The target was the C-terminal domain of the glutathione S-transferase GstB from Escherichia coli.

Target sequence: SPARRAEAEKWMDWANQTLSNAHRGILMGLVRTPPEERDQAAIDASCKECDALFALLDAELAKVKWFSGDEFGVGDIAIAPFIYNLFNVGLTWTPRPNLQRWYQQLTERPAVRKVVMIPVS

Starting nanobody, numbered sequentially along the chain: ELQLVESGGGLVQAGGSLTVSCAASGDISTYGVLGWSRQAPGKERELVAEIFQFGNTNYADTVKGRFTISRDNAKNTLYLQMNSLKPEDTAMYYCAAAKERRERGEFDHWGQGTQVTVSG

This is the structural model for those sequences.
Amino acid sequence: SPARRAEAEKWMDWANQTLSNAHRGILMGLVRTPPEERDQAAIDASCKECDALFALLDAELAKVKWFSGDEFGVGDIAIAPFIYNLFNVGLTWTPRPNLQRWYQQLTERPAVRKVVMIPVS
Amino acid sequence: ELQLVESGGGLVQAGGSLTVSCAASGDISTYGVLGWSRQAPGKERELVAEIFQFGNTNYADTVKGRFTISRDNAKNTLYLQMNSLKPEDTAMYYCAAAKERRERGEFDHWGQGTQVTVSG
């Protein structure tokens, strides 16, 4: 529906701006930078920001199955690569049951396994 | 300190299968990454497979498609299922764990290893 499409598009914009900015300290510090050159304060700040955003995403997923609504959609596609990378860098995260349920269901999809679930680089 | 004890190694024919296991003395669900590394005689230790907190996995190119890492948090056990084994897979296999990974292939805790020997 138009309302569901608009909601999914809001999540797309949010992921590309808010989530992308929050995760940068982790990406740059743990993936793109040698251990001896790491800015631990930036990594820690990024972890704190991402944990807060995971709590927000978890709360939303308590109300809906997918960020796009009842069906998988563009809002989920936009968020998925960020969550996959964050869960795949060797950090330990606070358990978020709804986010974890969404993530498990997401990774069972063949297209997501092919396109999103690639080695973090 | 977390203790890791490997088992299930042995002699197997080329083309065969084997599962090695790793029993942990503590709660593995609190570890950001668990892994298997191997060291063949005269060679450097190499990362074989790793599994992250929420189930994502990563494999060395040399074992991709043949090996499967898995974890059972309730039993505090890590597994490596090895299929289509080759003589080149002969090595001591080590279980390893890290609370948070600092560098690929580095771990805070290591087991003593279990020998896997693949005969042609």

All structures and changes in binding described here were computed, and none was measured.

## Design 1: Glu100

Aspartate in place of the binder's Glu100, in CDR3, was predicted to improve binding. Glutamate had rested against target Leu91. Aspartate kept that contact and added a hydrogen bond to the backbone of target Thr92, perhaps because the shorter side chain positioned its carboxylate better. Elsewhere, binder Asn56 gained a hydrogen bond to target Asn88, and binder Lys99 bonded backbone to backbone with Thr92. This design became the incumbent, the best so far and the base for the next mutation.

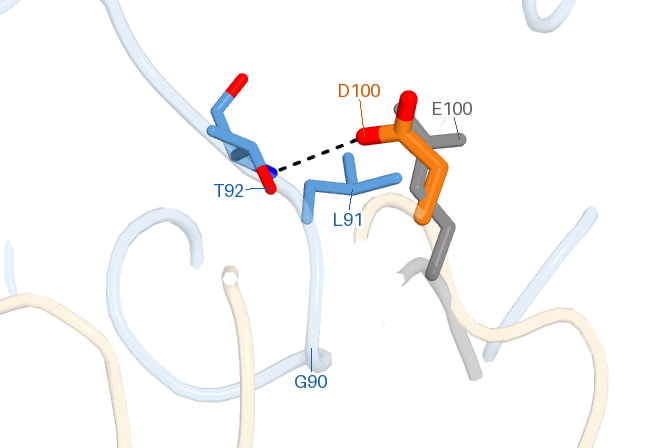
Aspartate (orange) in place of binder Glu100 (gray), with target Gly90, Leu91 and Thr92 in blue. Dashes in these pictures mark polar contacts in a single prediction; only those that persist from model to model count as bonds in the text.

## Design 2: Phe52

Isoleucine in place of the binder's Phe52 scored far below the incumbent. The CDR2 ring had lain against target Asn88 and Gly90, whereas isoleucine only grazed target Phe87 and Asn88. Glycine leaves the backbone exposed, and a flat ring probably covered that surface better than a smaller, branched side chain could.

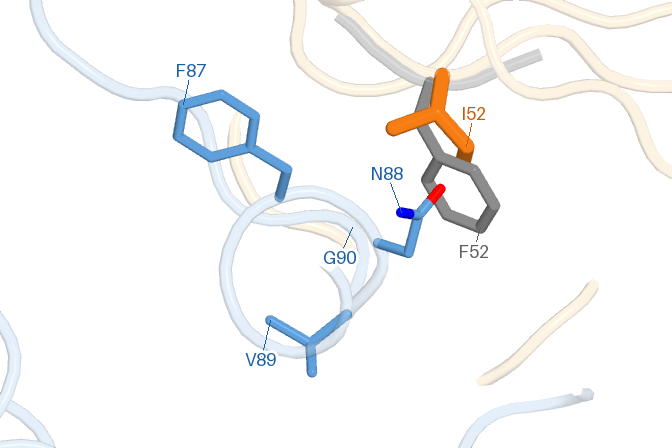
Isoleucine in place of binder Phe52, beside target Phe87, Asn88, Val89 and Gly90.

## Design 3: Phe54

With valine in place of the binder's Phe54, also in CDR2, predicted binding was greatly reduced. Phenylalanine had nestled against target Phe87, Trp93 and Gln100. Valine kept Phe87 and met target Tyr103 but lost the others, suggesting that it was too small to fill this largely aromatic patch.

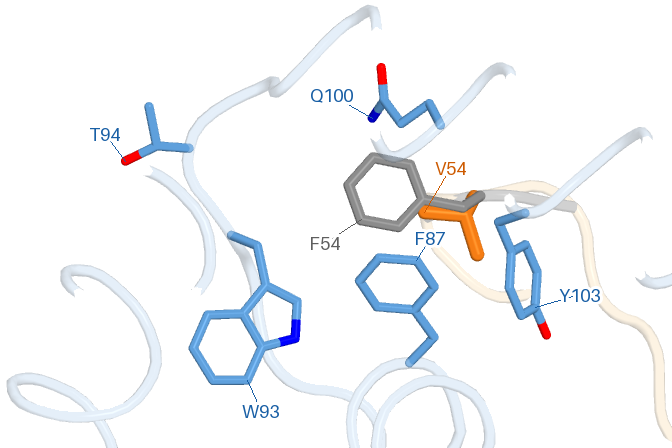
Valine in place of binder Phe54, with target Phe87, Trp93, Gln100 and Tyr103.

## Design 4: Gly32

Glutamate in place of the binder's Gly32 was predicted to impair binding severely. This CDR1 glycine had hydrogen-bonded through its backbone to target Thr92. The mutant could not be placed reliably on the target, so its contacts were unknown, though a side chain may have crowded this close approach.

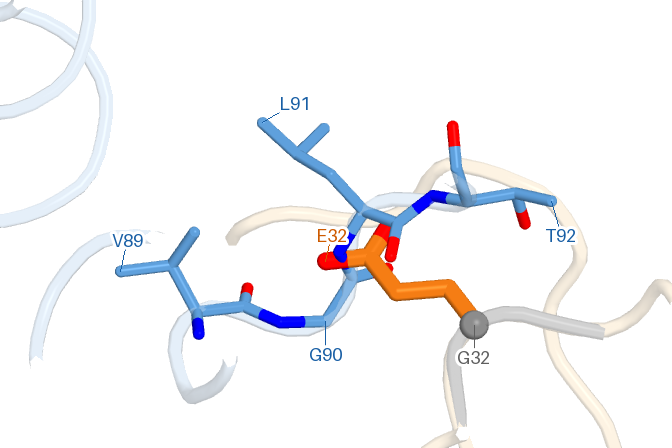
Glutamate in place of binder Gly32, overlaid on the incumbent's pose beside target Val89 through Thr92.

## Design 5: Thr30

Alanine in place of the binder's Thr30 was predicted to be roughly neutral. Either residue at this CDR1 position merely brushed target Thr92, so the threonine hydroxyl seemed to contribute little. The incumbent stayed, and Thr30 with it.

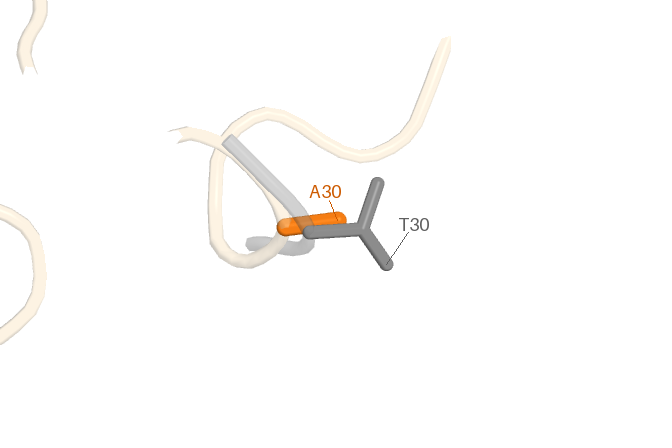
Alanine in place of binder Thr30, with no target residue near enough to draw.

## Design 6: Asp100

Arginine in place of the binder's Asp100 scored below the incumbent. It stayed against target Leu91 and formed a salt bridge with target Asp44, but gave up the hydrogen bond to the backbone of target Thr92. The bonds that binder Asn56 and Lys99 had gained in design 1 also disappeared. An attractive charge pair apparently did not repay those losses.

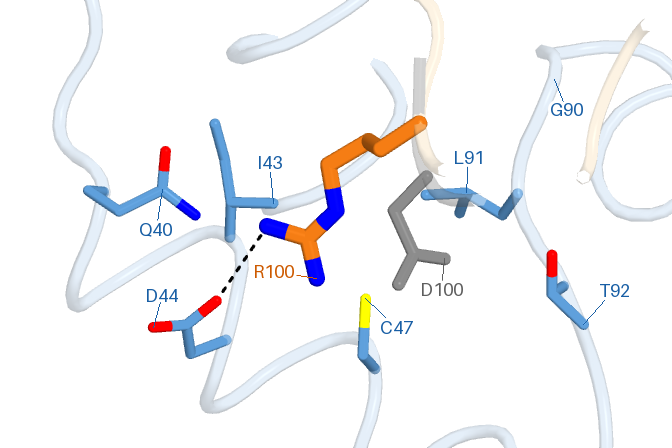
Arginine in place of binder Asp100, among target residues including Asp44, Leu91 and Thr92.

## Design 7: Gly32 and Phe52

Tyrosine in place of the binder's Gly32, together with isoleucine in place of its Phe52, was predicted to be strongly deleterious. The original residues had met target Asn88, Gly90 and Thr92, but no dependable model of the new complex emerged. Since the isoleucine had already done badly alone, the tyrosine's share could not be judged.

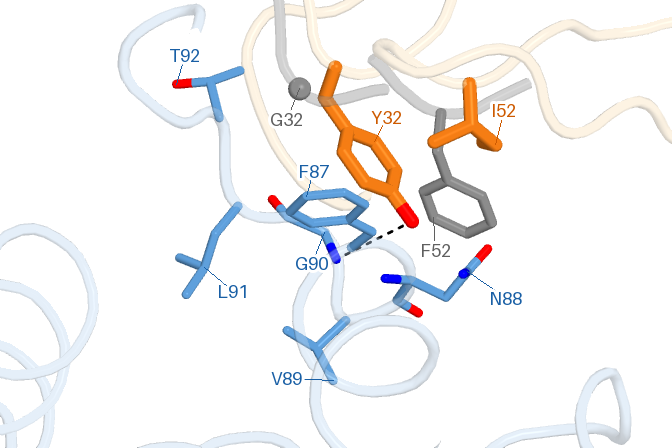
Tyrosine in place of binder Gly32 and isoleucine in place of Phe52, along target Phe87 through Thr92.

## Design 8: Phe54 and Asp100

A binder with arginine in place of Phe54 and threonine in place of Asp100 scored far below the incumbent. Its position on the target was uncertain. A charge introduced beside target Phe87 and Trp93 could have been costly, as could removing the carboxylate that bonded to target Thr92, but neither mutation was tested alone.

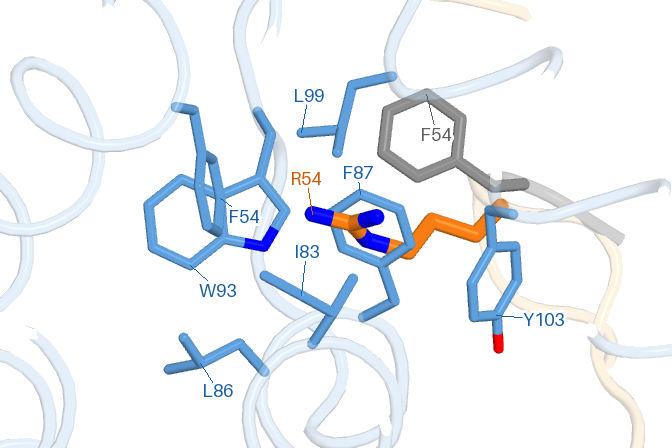
Arginine in place of binder Phe54, overlaid on the incumbent's pose near target Phe87, Trp93 and Tyr103.

## Design 9: Gly32

When glutamine stood in place of the binder's Gly32, predicted binding was sharply reduced. No trustworthy arrangement was found, leaving the fate of the backbone bond to target Thr92 unknown. Glutamine is uncharged, so charge alone was unlikely to explain design 4. Every replacement tried here was consistent with a need for glycine's small size or backbone flexibility.

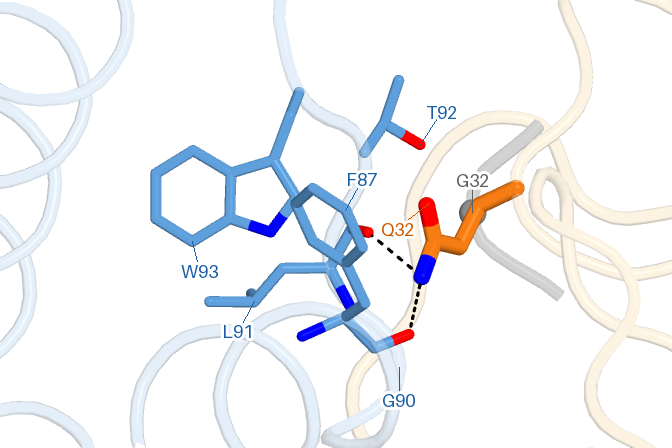
Glutamine in place of binder Gly32, with target Phe87 and Gly90 through Trp93.

## Design 10: Asn56

Glycine in place of the binder's Asn56 was predicted to be beneficial. Asparagine had touched and hydrogen-bonded to target Asn88 and Tyr103, while glycine made only glancing contact with Asn88. Those losses did not explain the gain. However, binder Phe52 now reached target Val89, hinting that CDR2 settled more snugly without the side chain. This design became the incumbent, carrying Gly56 and Asp100.

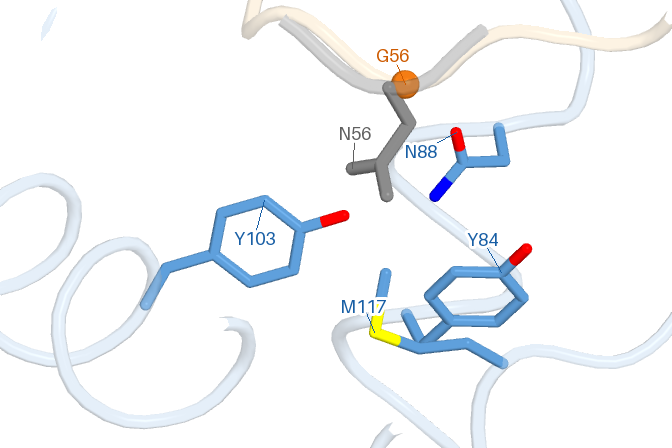
Glycine in place of binder Asn56, near target Tyr84, Asn88, Tyr103 and Met117.

## Design 11: Leu34 and Glu103

Methionine in place of the binder's Leu34, combined with aspartate in place of its Glu103, scored above the incumbent. Position 34, in CDR1, had no consistent target contact before or after. In CDR3, Glu103 had leaned on target Pro35, whereas Asp103 sat near target Asp44, a normally unfavorable pairing of like charges.

The benefit may have come from neighboring residues. The backbones of binder Arg101 and Arg102 gained hydrogen bonds to target Arg38 and Gln40, respectively, and Arg102 came against target Cys47, although binder Lys99 lost its backbone-to-backbone bond with target Thr92. Neither mutation could be credited separately, and both passed into the new incumbent.

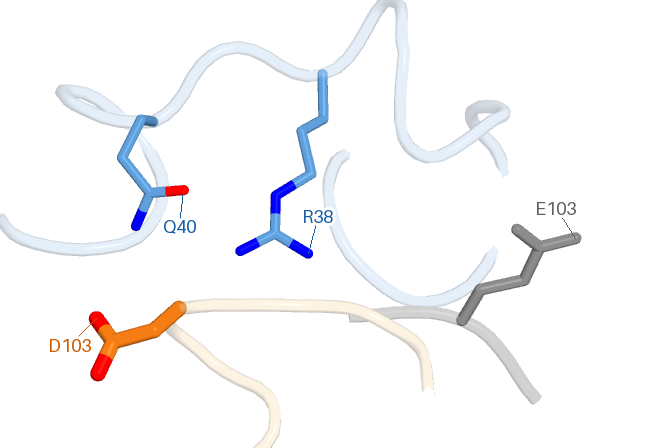
Aspartate in place of binder Glu103, with the earlier binder overlaid on the new pose near target Arg38 and Gln40.

## Design 12: Asp100 and Arg101

Alanine in place of the binder's Asp100 and proline in place of its Arg101 were together predicted to impair binding greatly. Alanine lost the hold on target Leu91 and Thr92 and only skimmed target Gly90. Proline lay against target Val89 and Gly90 and kept the bond to target Arg38, but the backbone bond with Gly90 vanished, plausibly because proline has no amide hydrogen to donate. Binder Lys99 and Arg102 lost backbone bonds to the target too.

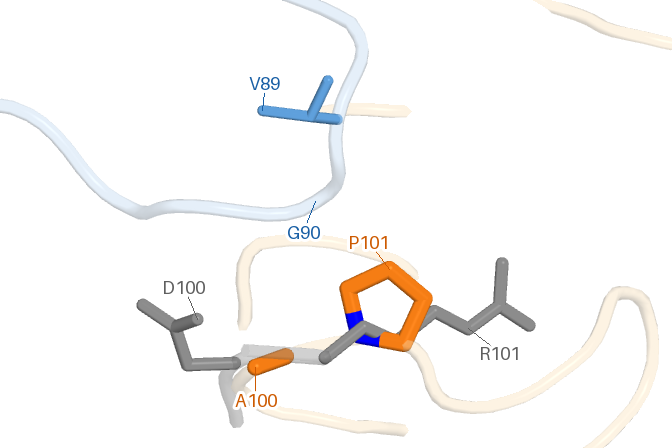
Alanine in place of binder Asp100 and proline in place of Arg101, with the earlier binder overlaid on the new pose by target Val89 and Gly90.

## Design 13: Asp100

On its own, alanine in place of the binder's Asp100 scored far below the incumbent, so a large loss did not require the proline. A methyl group could not hydrogen-bond to the backbone of target Thr92, and it hardly reached target Gly90 and Leu91. The contacts that binder Arg101 and Arg102 had gained in design 11 also went, which suggested that aspartate helped organize CDR3. A new backbone bond from binder Thr30 to Thr92 evidently did not compensate.

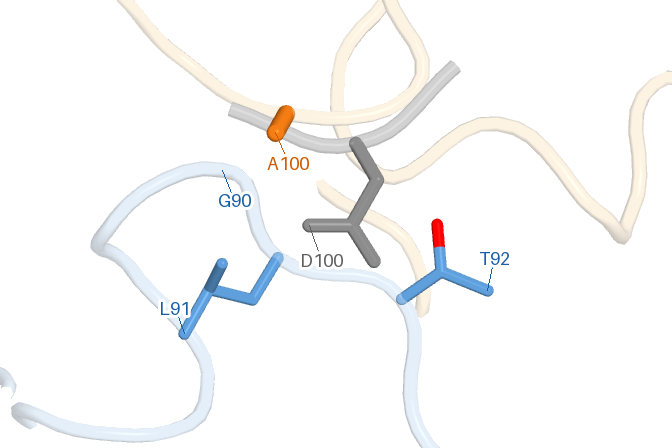
Alanine in place of binder Asp100, beside target Gly90, Leu91 and Thr92.

## Design 14: Arg102

With serine in place of the binder's Arg102, predicted binding was reduced. Serine retained the backbone bond to target Arg38 but lost the hydrogen bonds to target Gln40 and Thr92 and the contact with target Cys47. Binder Arg101 also lost its bond to Arg38. Arginine's long reach probably helped tie CDR3 to both a target helix and the nearby loop.

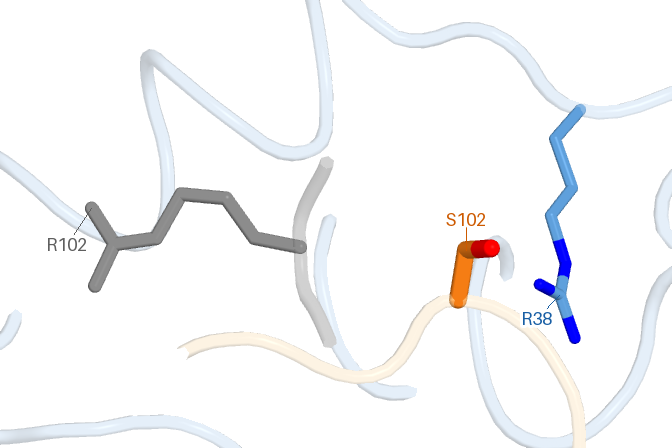
Serine in place of binder Arg102, with the earlier binder overlaid on the new pose beside target Arg38.

## Design 15: Gly56 and Asp103

Asparagine in place of the binder's Gly56, with lysine in place of its Asp103, was predicted to be highly deleterious. Asparagine regained its hydrogen bond to target Tyr103, and lysine rested on target Pro35, removing the like-charge pairing with target Asp44. Yet binder Arg101 lost its backbone bond to target Arg38, and Arg102 its bond to target Gln40. Appealing local changes may have disturbed the wider fit, though the blame could not be divided between them.

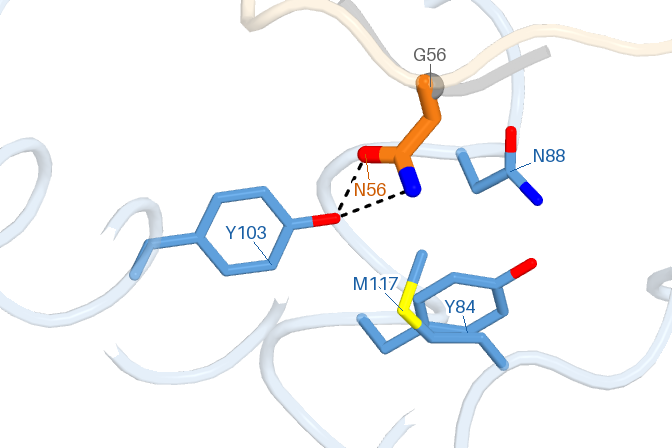
Asparagine in place of binder Gly56, near target Tyr84, Asn88, Tyr103 and Met117.

## What the predictions favored

Design 11 was the best overall and scored far above the starting nanobody. It carried methionine in place of Leu34, glycine in place of Asn56, aspartate in place of Glu100 and aspartate in place of Glu103, and its interface was modelled with confidence.

Final sequence: ELQLVESGGGLVQAGGSLTVSCAASGDISTYGVMGWSRQAPGKERELVAEIFQFGGTNYADTVKGRFTISRDNAKNTLYLQMNSLKPEDTAMYYCAAAKDRRDRGEFDHWGQGTQVTVSG

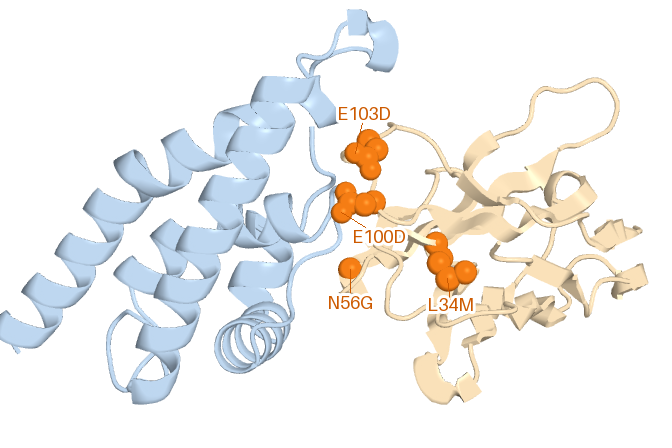
The final complex, with the target in pale blue, the binder in pale orange and side chains that differ from the start as orange spheres.

The predictions favored a binder that closely followed the target from Phe87 to Trp93. In CDR2, that meant aromatic rings at 52 and 54 and glycine over asparagine at 56, while the untested Gln53 bonded to the backbone of target Trp93. In CDR1, glycine was preferred at 32, although only much larger residues were tried. In CDR3, the models favored a short carboxylate at 100 to meet the backbone of target Thr92, and a long arginine at 102 reaching target Cys47. The backbones of binder residues 99, 101 and 102 supplied further hydrogen bonds.

The changes to avoid, by these predictions, were bulk at binder position 32, smaller branched side chains at 52 or 54, loss of the aspartate at 100 and shortening of 102. A new salt bridge or hydrogen bond did not ensure better predicted binding when the surrounding backbone contacts were lost.